Q: What is the target, and where does the binder sit?

A: It is a Rho termination factor N-terminal domain-containing protein from Entotheonella, possibly just one domain of it. The binder, a nanobody, sits on a largely helical surface that mixes charged and hydrophobic side chains. All structures and binding effects here are predictions, not measurements.

Q: These are the sequences, each numbered sequentially rather than by an antibody scheme.

Target: MDLSELQRLTVVKLREEALKHQSITGVNGMNKEQLIEALAPVFGIDLEAETRAIKERLAESKGVLKKEIAKLKGERNAALEDHDQDGFDQARKEIKRRKRRLRHMLKAGTV

Starting binder: QVQLQESGGGLVQAGESLRLSCAASGGTDSLQRMGWFRQAPGKEREFVASILVGLGETYAMDFVKGRFTISRDNSKNTLYLQMNSLKPEDTAVYYCAAIKKLSLFLSESTADYWGQGTQVTVSS

Co-folded model of the target and the binder:
């Protein structure tokens, strides 16, 4: 059973699973998060590795967004040089959209 | 502070569809996960589905898989739950929830913000 499968179980099902393992105590007082944290080692799930994997995917997505912003800035500057108002406005709008998304990802990567 | 406001609930017949909305305001750029919970009469509030905001990855409980779809419109800061093929057992108050901290879960204990809920009633 993997982390995605555990997350799909109800609290009732998680408690039933936890009660099968004598190493897990206080099951009836646990919430869903506590139950998953207790069951993770039973199924060989490394929760720290799962968190690192999310952070790595965010970092990769940040890199892609930064490259897109750089390309759009070149397009904006070219439109300005060509007196292309529509191209300038569109590029600026697209830059703003990517910068907003990048800001979300930067906050996700900091504590 | 972040404020969440649900809408779109109502009374429908079994087999029909509803779309719930959750409008988020006040510092929404810091939200890492958003999702939906529901509470049927006499039951505990239960997780339905969530989305990891930065990556768009979604999770949904098996009891709604294939019928409910979670999505988010970044330009409107609005979370949606499209509910198709509704059954009487889907009758509940539906709550929008969000968390600021990067976490593996959106759960009752991890959620930082909650909406006030919207009633969905499905008659047979």

The first trial is p.Gly54Arg in the binder's CDR2, where glycine only grazes target Leu58, Arg101 and Met105. Would it strengthen the grip?

A: No, the predicted grip is far weaker, with no reliable pose. Arginine probably brings unwelcome bulk and positive charge near target Arg101. The starting binder remains the working design.

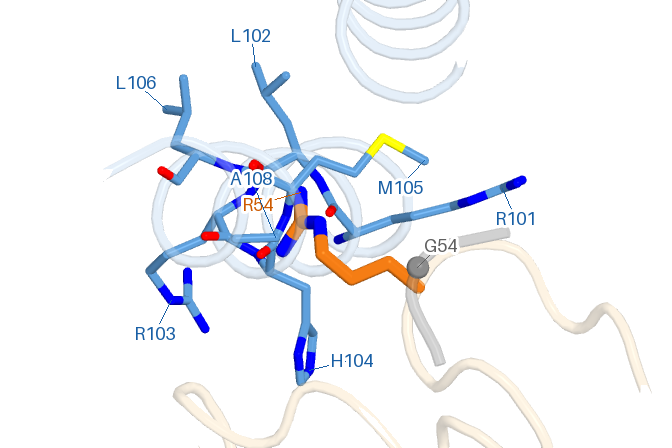
The p.Gly54Arg swap, overlaid on the earlier pose near target Arg101, His104 and Met105, with the old side chain gray, the new one orange and target residues blue. These views use one predicted model apiece and draw its polar contacts as dashes; the text counts only contacts that most of the models share.

Q: Leu55 in CDR2 rests on target Arg57 and Leu58, and Phe105 in CDR3 on target Gln7, Glu33 and Ile36. Could p.Leu55Asp/p.Phe105Tyr boost affinity?

A: No, predicted affinity falls sharply and the pose is uncertain, so both are dropped. Aspartate may forfeit hydrophobic packing, or tyrosine's hydroxyl may fit badly.

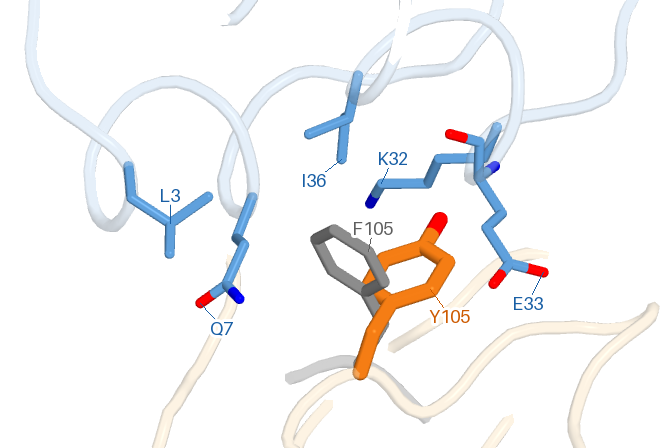
The p.Phe105Tyr swap, overlaid on the earlier pose near target Gln7, Glu33 and Ile36.

Q: Back at the loosely touching Gly54, in which direction does p.Gly54Leu push binding?

A: Upward, in the prediction, and it joins the working design. Leucine packs against target Leu58, His104 and Met105, with a backbone hydrogen bond to Arg101, while binder Leu52 gains target Ile54. It probably fills a hydrophobic gap without arginine's charge.

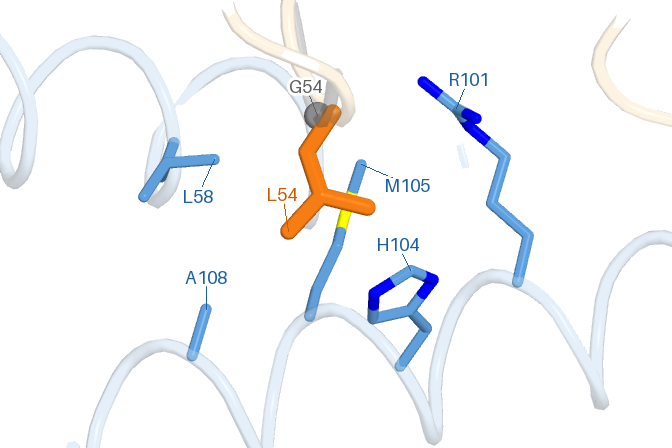
The p.Gly54Leu swap beside target Leu58, Arg101, His104 and Met105.

Q: Leu54 holds those contacts, while Leu104 in CDR3 touches target Leu3, Leu47, Glu50 and Thr51 and hydrogen-bonds through its backbone to Gln7. Does p.Leu54Val/p.Leu104Ile help, hurt or do neither?

A: It hurts predicted binding and is set aside. Valine keeps the packing but loses the bond to target Arg101, and isoleucine loses target Thr51 and Gln7. Branching next to the backbone may suit one or both positions poorly.

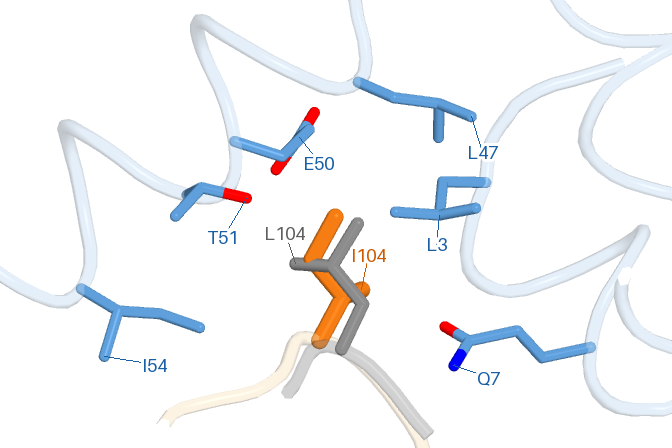
The p.Leu104Ile swap among target Leu3, Gln7, Leu47, Glu50 and Thr51.

Q: Asp29 in CDR1 makes a backbone hydrogen bond to target His104, and Phe105 now lies on target Gln7 and Glu33. Would p.Asp29Glu/p.Phe105Val tighten the hold?

A: No, the modelled hold loosens, so neither stays. Glutamate keeps the bond and adds packing on target His104, but valine only brushes target Gln7 and Ile36. It may be too short, though the swaps are not separated.

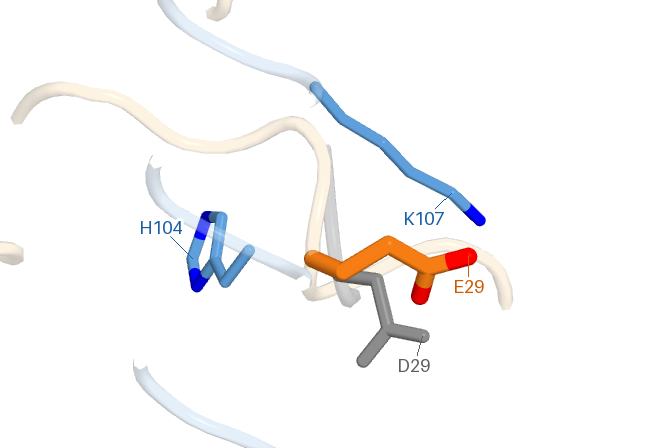
The p.Asp29Glu swap near target His104 and Lys107.

Q: Glu57 in CDR2 forms a salt bridge with target Arg57, and Phe105 still meets target Gln7 and Glu33. Could p.Glu57Asp/p.Phe105Met raise affinity?

A: Yes, predicted affinity rises, and both are kept. Aspartate preserves the bridge, and methionine settles against target Glu33 and Ile36. A shorter acid may steady the bridge, or a flexible chain may fit better than a ring.

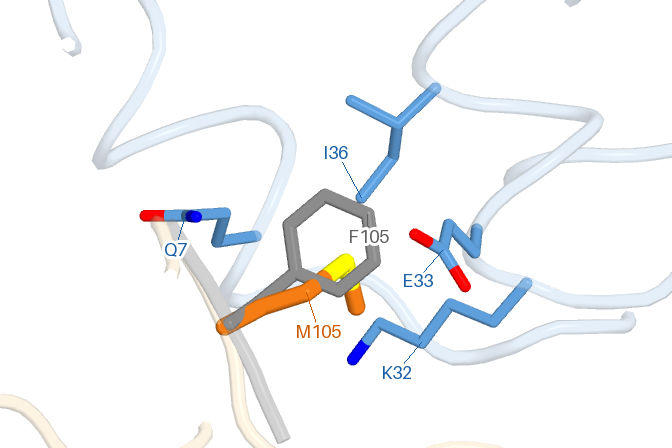
The p.Phe105Met swap beside target Gln7, Glu33 and Ile36.

Q: Gln32 in CDR1 leans on target Ala108, and Leu102 in CDR3 on target Ile54 and Leu58. Which way does p.Gln32Ala/p.Leu102Ile move binding?

A: Predicted binding stays about level, so the working design stands. Alanine scarcely reaches target Ala108, while isoleucine adds target Lys55 and Gly109. The changes may cancel, or both may matter little.

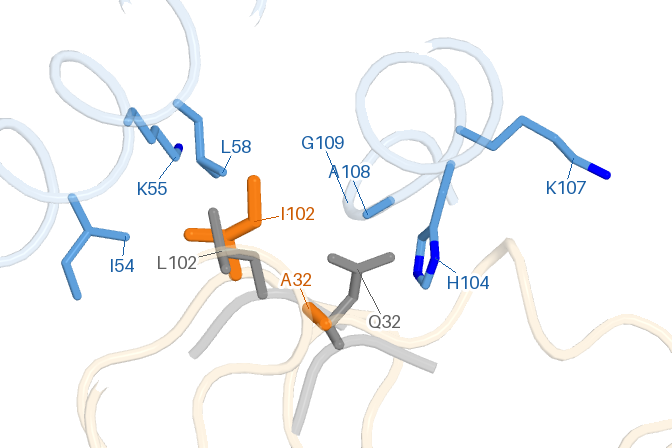
The p.Gln32Ala/p.Leu102Ile swaps near target Ile54, Lys55, Leu58, Ala108 and Gly109.

Q: Gln32 still touches target Ala108, and Ser107 in CDR3 just skims target Glu33. How does p.Gln32Ala/p.Ser107Tyr rate?

A: It helps in the prediction, and both carry forward. Alanine contacts target Ala108, while tyrosine lies across target Glu33, Ile36 and Glu37, hydrogen-bonding to the last. The pose shifts, bringing framework Met61 onto target Ser4 and Gln7. Tyrosine's broad ring and polar tip plausibly suit this mixed patch, but it is not tested alone.

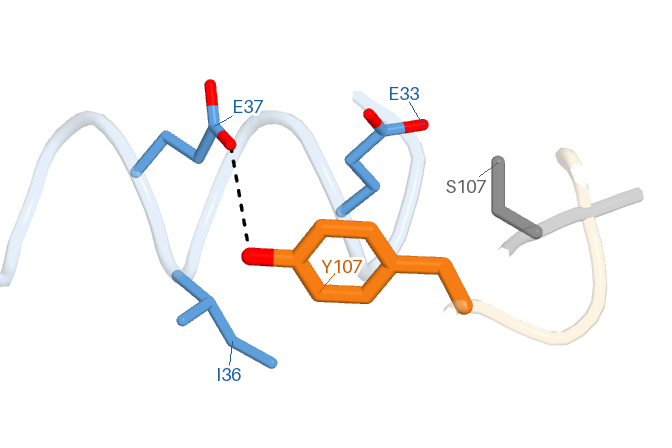
The p.Ser107Tyr swap beside target Glu33, Ile36 and Glu37.

Q: Leu55 covers target Arg57 and Leu58, and Leu104 now covers target Leu47 and Glu50. Would p.Leu55Ala/p.Leu104Pro strengthen the grip?

A: No, the computed grip weakens, and both leucines stay. Alanine hardly reaches target Arg57 and Arg101, and proline retains only target Glu50. Both probably bury less hydrophobic surface, and proline may also constrain the loop.

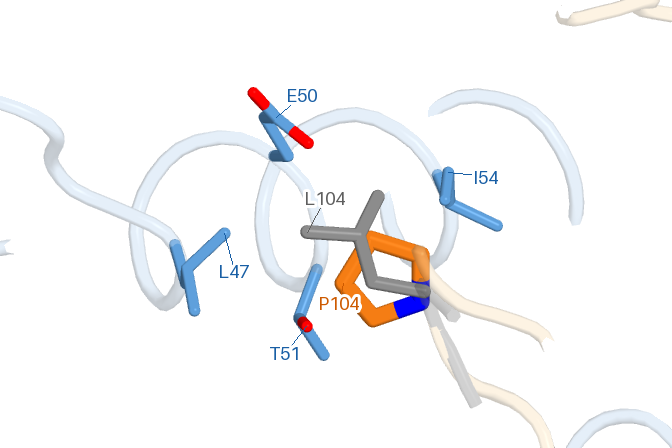
The p.Leu104Pro swap near target Leu47, Glu50, Thr51 and Ile54.

Q: Lys101 in CDR3 has no consistent contact with the target. Could p.Lys101Leu boost affinity?

A: No, predicted affinity drops steeply, so lysine stays. Leucine makes no consistent contact either, yet the pose moves and binder Tyr59 loses its hydrogen bond to target Gln7. Direct contacts do not explain this; lysine may support the loop's shape.

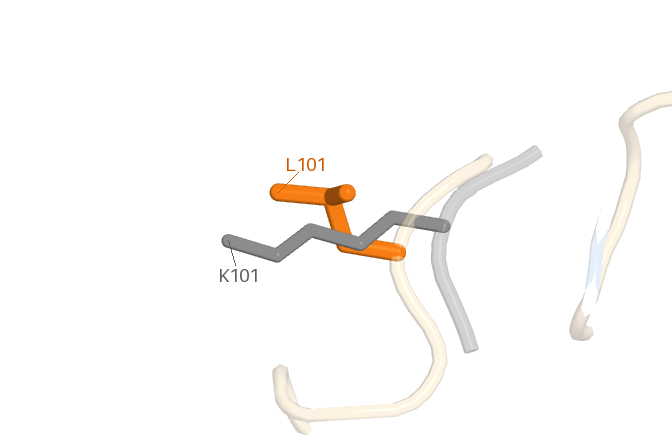
The p.Lys101Leu swap, with no target residue close enough to draw.

Q: With Leu55 on target Arg57 and Leu58, and Lys101 still without a partner, where does p.Leu55Tyr/p.Lys101Ser send binding?

A: Far downward in the prediction, with no dependable pose, and neither is kept. Tyrosine may be too bulky, or losing lysine may again be costly.

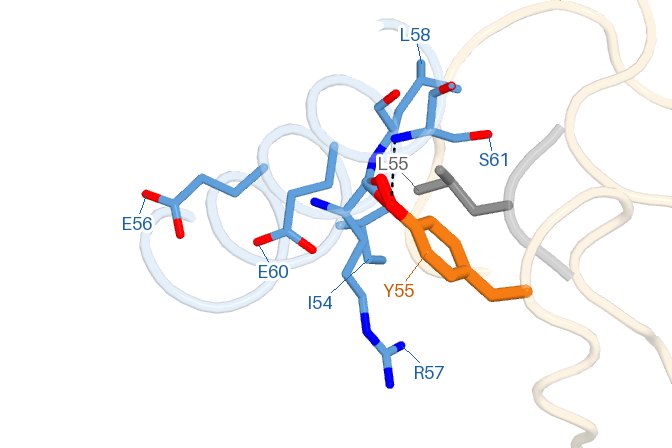
The p.Leu55Tyr swap near target Ile54, Arg57, Leu58 and Ser61.

Q: Ala32 touches target Ala108, and Leu52 in CDR2 touches target Ile54. Is p.Ala32Leu/p.Leu52Ala helpful, harmful or neutral?

A: Very harmful to predicted binding, and no trustworthy pose emerges, so both are discarded. Leucine may crowd target Ala108, or alanine may leave a cavity beside target Ile54.

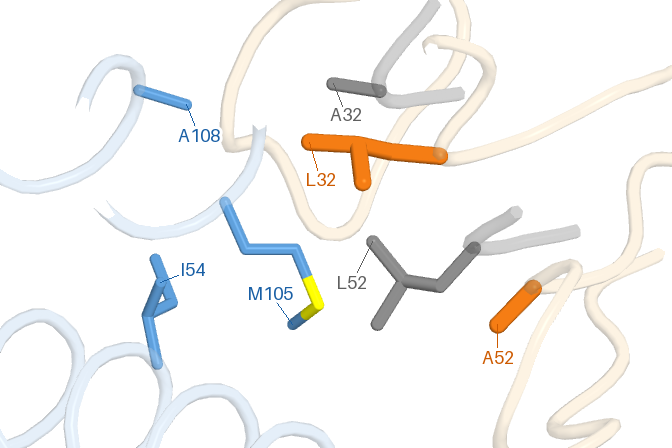
The p.Ala32Leu/p.Leu52Ala swaps near target Ile54, Met105 and Ala108.

Q: Tyr59 in CDR2 packs against and hydrogen-bonds to target Gln7, while Leu102 meets target Ile54, Lys55, Leu58 and Gly109. Would p.Tyr59Arg/p.Leu102Ile tighten the hold?

A: Yes, the modelled hold tightens, and both enter the working design. Arginine keeps the hydrogen bond, and isoleucine trades target Ile54 for Ala108. Binder Lys100 and Leu104 gain backbone hydrogen bonds to target Gly109 and Thr51, respectively, so CDR3 may sit better. The same isoleucine appeared in a neutral pair, so arginine or the changed surroundings may matter.

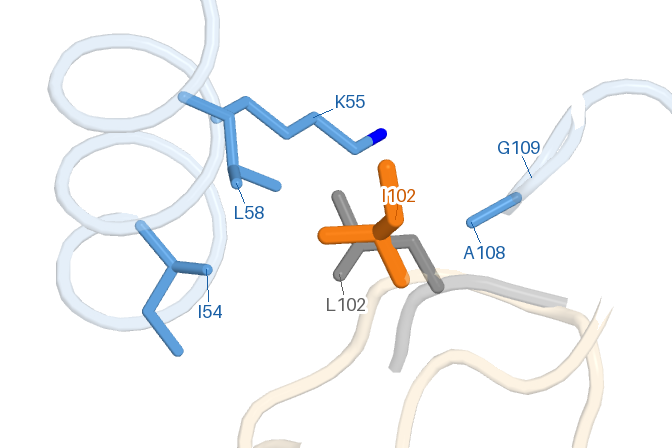
The p.Leu102Ile swap among target Ile54, Lys55, Leu58, Ala108 and Gly109.

Q: Leu52 contacts target Ile54, and Leu54 contacts target Leu58, His104 and Met105, with its backbone bond to Arg101. Could p.Leu52Phe/p.Leu54Met improve affinity?

A: No, predicted affinity declines, and the leucines remain. Phenylalanine keeps target Ile54, and methionine adds target Ala108 but loses the backbone bond. Salt bridges from framework Glu44 and Glu46 to target Lys32 and Arg8 also vanish, so the larger side chains may nudge the binder out of place.

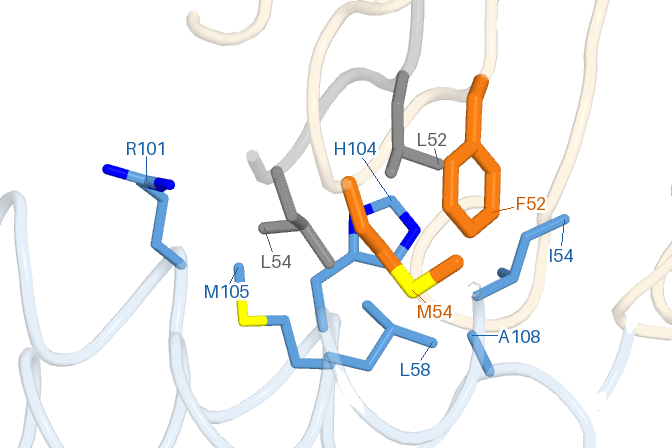
The p.Leu52Phe/p.Leu54Met swaps near target Ile54, Leu58, Arg101, His104 and Met105.

Q: Asp29 now touches target His104 and forms a salt bridge with target Lys107, while Tyr107 spans target Glu33, Ile36 and Glu37. In which direction does p.Asp29Arg/p.Tyr107Arg push binding?

A: Steeply downward in the prediction, so neither is adopted. Binder Arg107 gains a salt bridge to target Glu37 but loses Ile36. Binder Arg29 gives up its bridge and approaches target Arg100 and Arg103, where repulsion is likely. Both framework bridges also disappear.

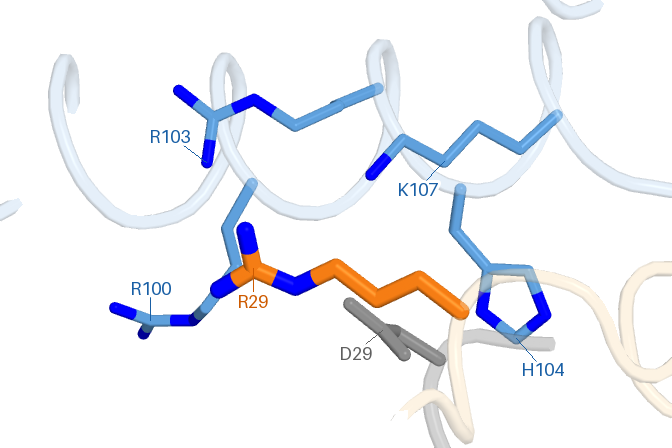
The p.Asp29Arg swap near target Arg100, Arg103, His104 and Lys107.

Q: Ser30 in CDR1 lightly touches target His104 and Lys107 through Gly109, and Tyr107 still spans target Glu33, Ile36 and Glu37. How does p.Ser30Ile/p.Tyr107Asn rate?

A: It hurts predicted binding and is left out. Isoleucine packs against target Lys107 and Val111, but asparagine leaves tyrosine's patch and hydrogen-bonds to target Gln7. Losing the ring's coverage and, again, the framework bridges may outweigh the gains.

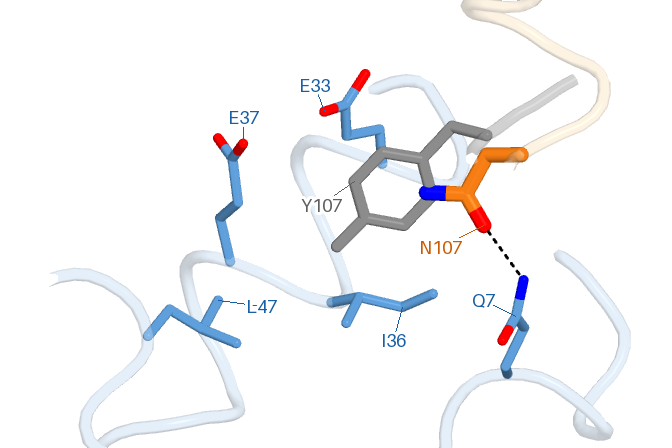
The p.Tyr107Asn swap near target Gln7, Glu33, Ile36 and Glu37.

Q: Which design is best overall?

A: The one carrying p.Gln32Ala/p.Gly54Leu/p.Glu57Asp/p.Tyr59Arg/p.Leu102Ile/p.Phe105Met/p.Ser107Tyr. It is predicted to bind far better than the starting binder, with a confidently modelled interface.

Final binder: QVQLQESGGGLVQAGESLRLSCAASGGTDSLARMGWFRQAPGKEREFVASILVLLGDTRAMDFVKGRFTISRDNSKNTLYLQMNSLKPEDTAVYYCAAIKKISLMLYESTADYWGQGTQVTVSS

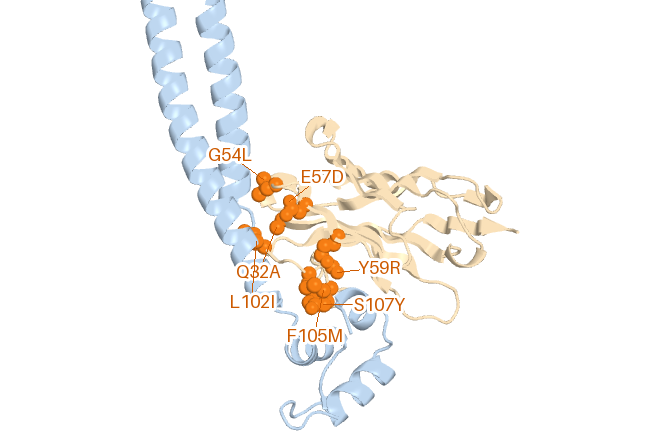
The whole final complex, with the target pale blue, the binder pale orange and side chains that differ from the start as orange spheres.

Q: What does this target want from a binder?

A: The predictions favor a center of medium-sized hydrophobic side chains. Binder leucines 52, 54 and 55, with Ile102 and Leu104, cover the surface around target Ile54, Leu58 and Met105, and Leu54 has the clearest individual support. Binder Met105 ends up against target Leu3, Gln7 and Leu47, while Tyr107 offers a ring and a hydroxyl to target Ile36 and Glu37.

Around that center, they favor acids facing the target's positive charges: binder Asp29, Glu44, Glu46 and Asp57 pair with target Lys107, Lys32, Arg8 and Arg57, respectively. Binder position 59 supplies a hydrogen bond to target Gln7.

They argue against arginine at binder position 54 and against replacing Lys101, despite its lack of steady contacts. Less certainly, since the evidence comes from paired swaps, they disfavor positive charge at binder position 29, shrinking or enlarging the central leucines, and giving up Tyr107.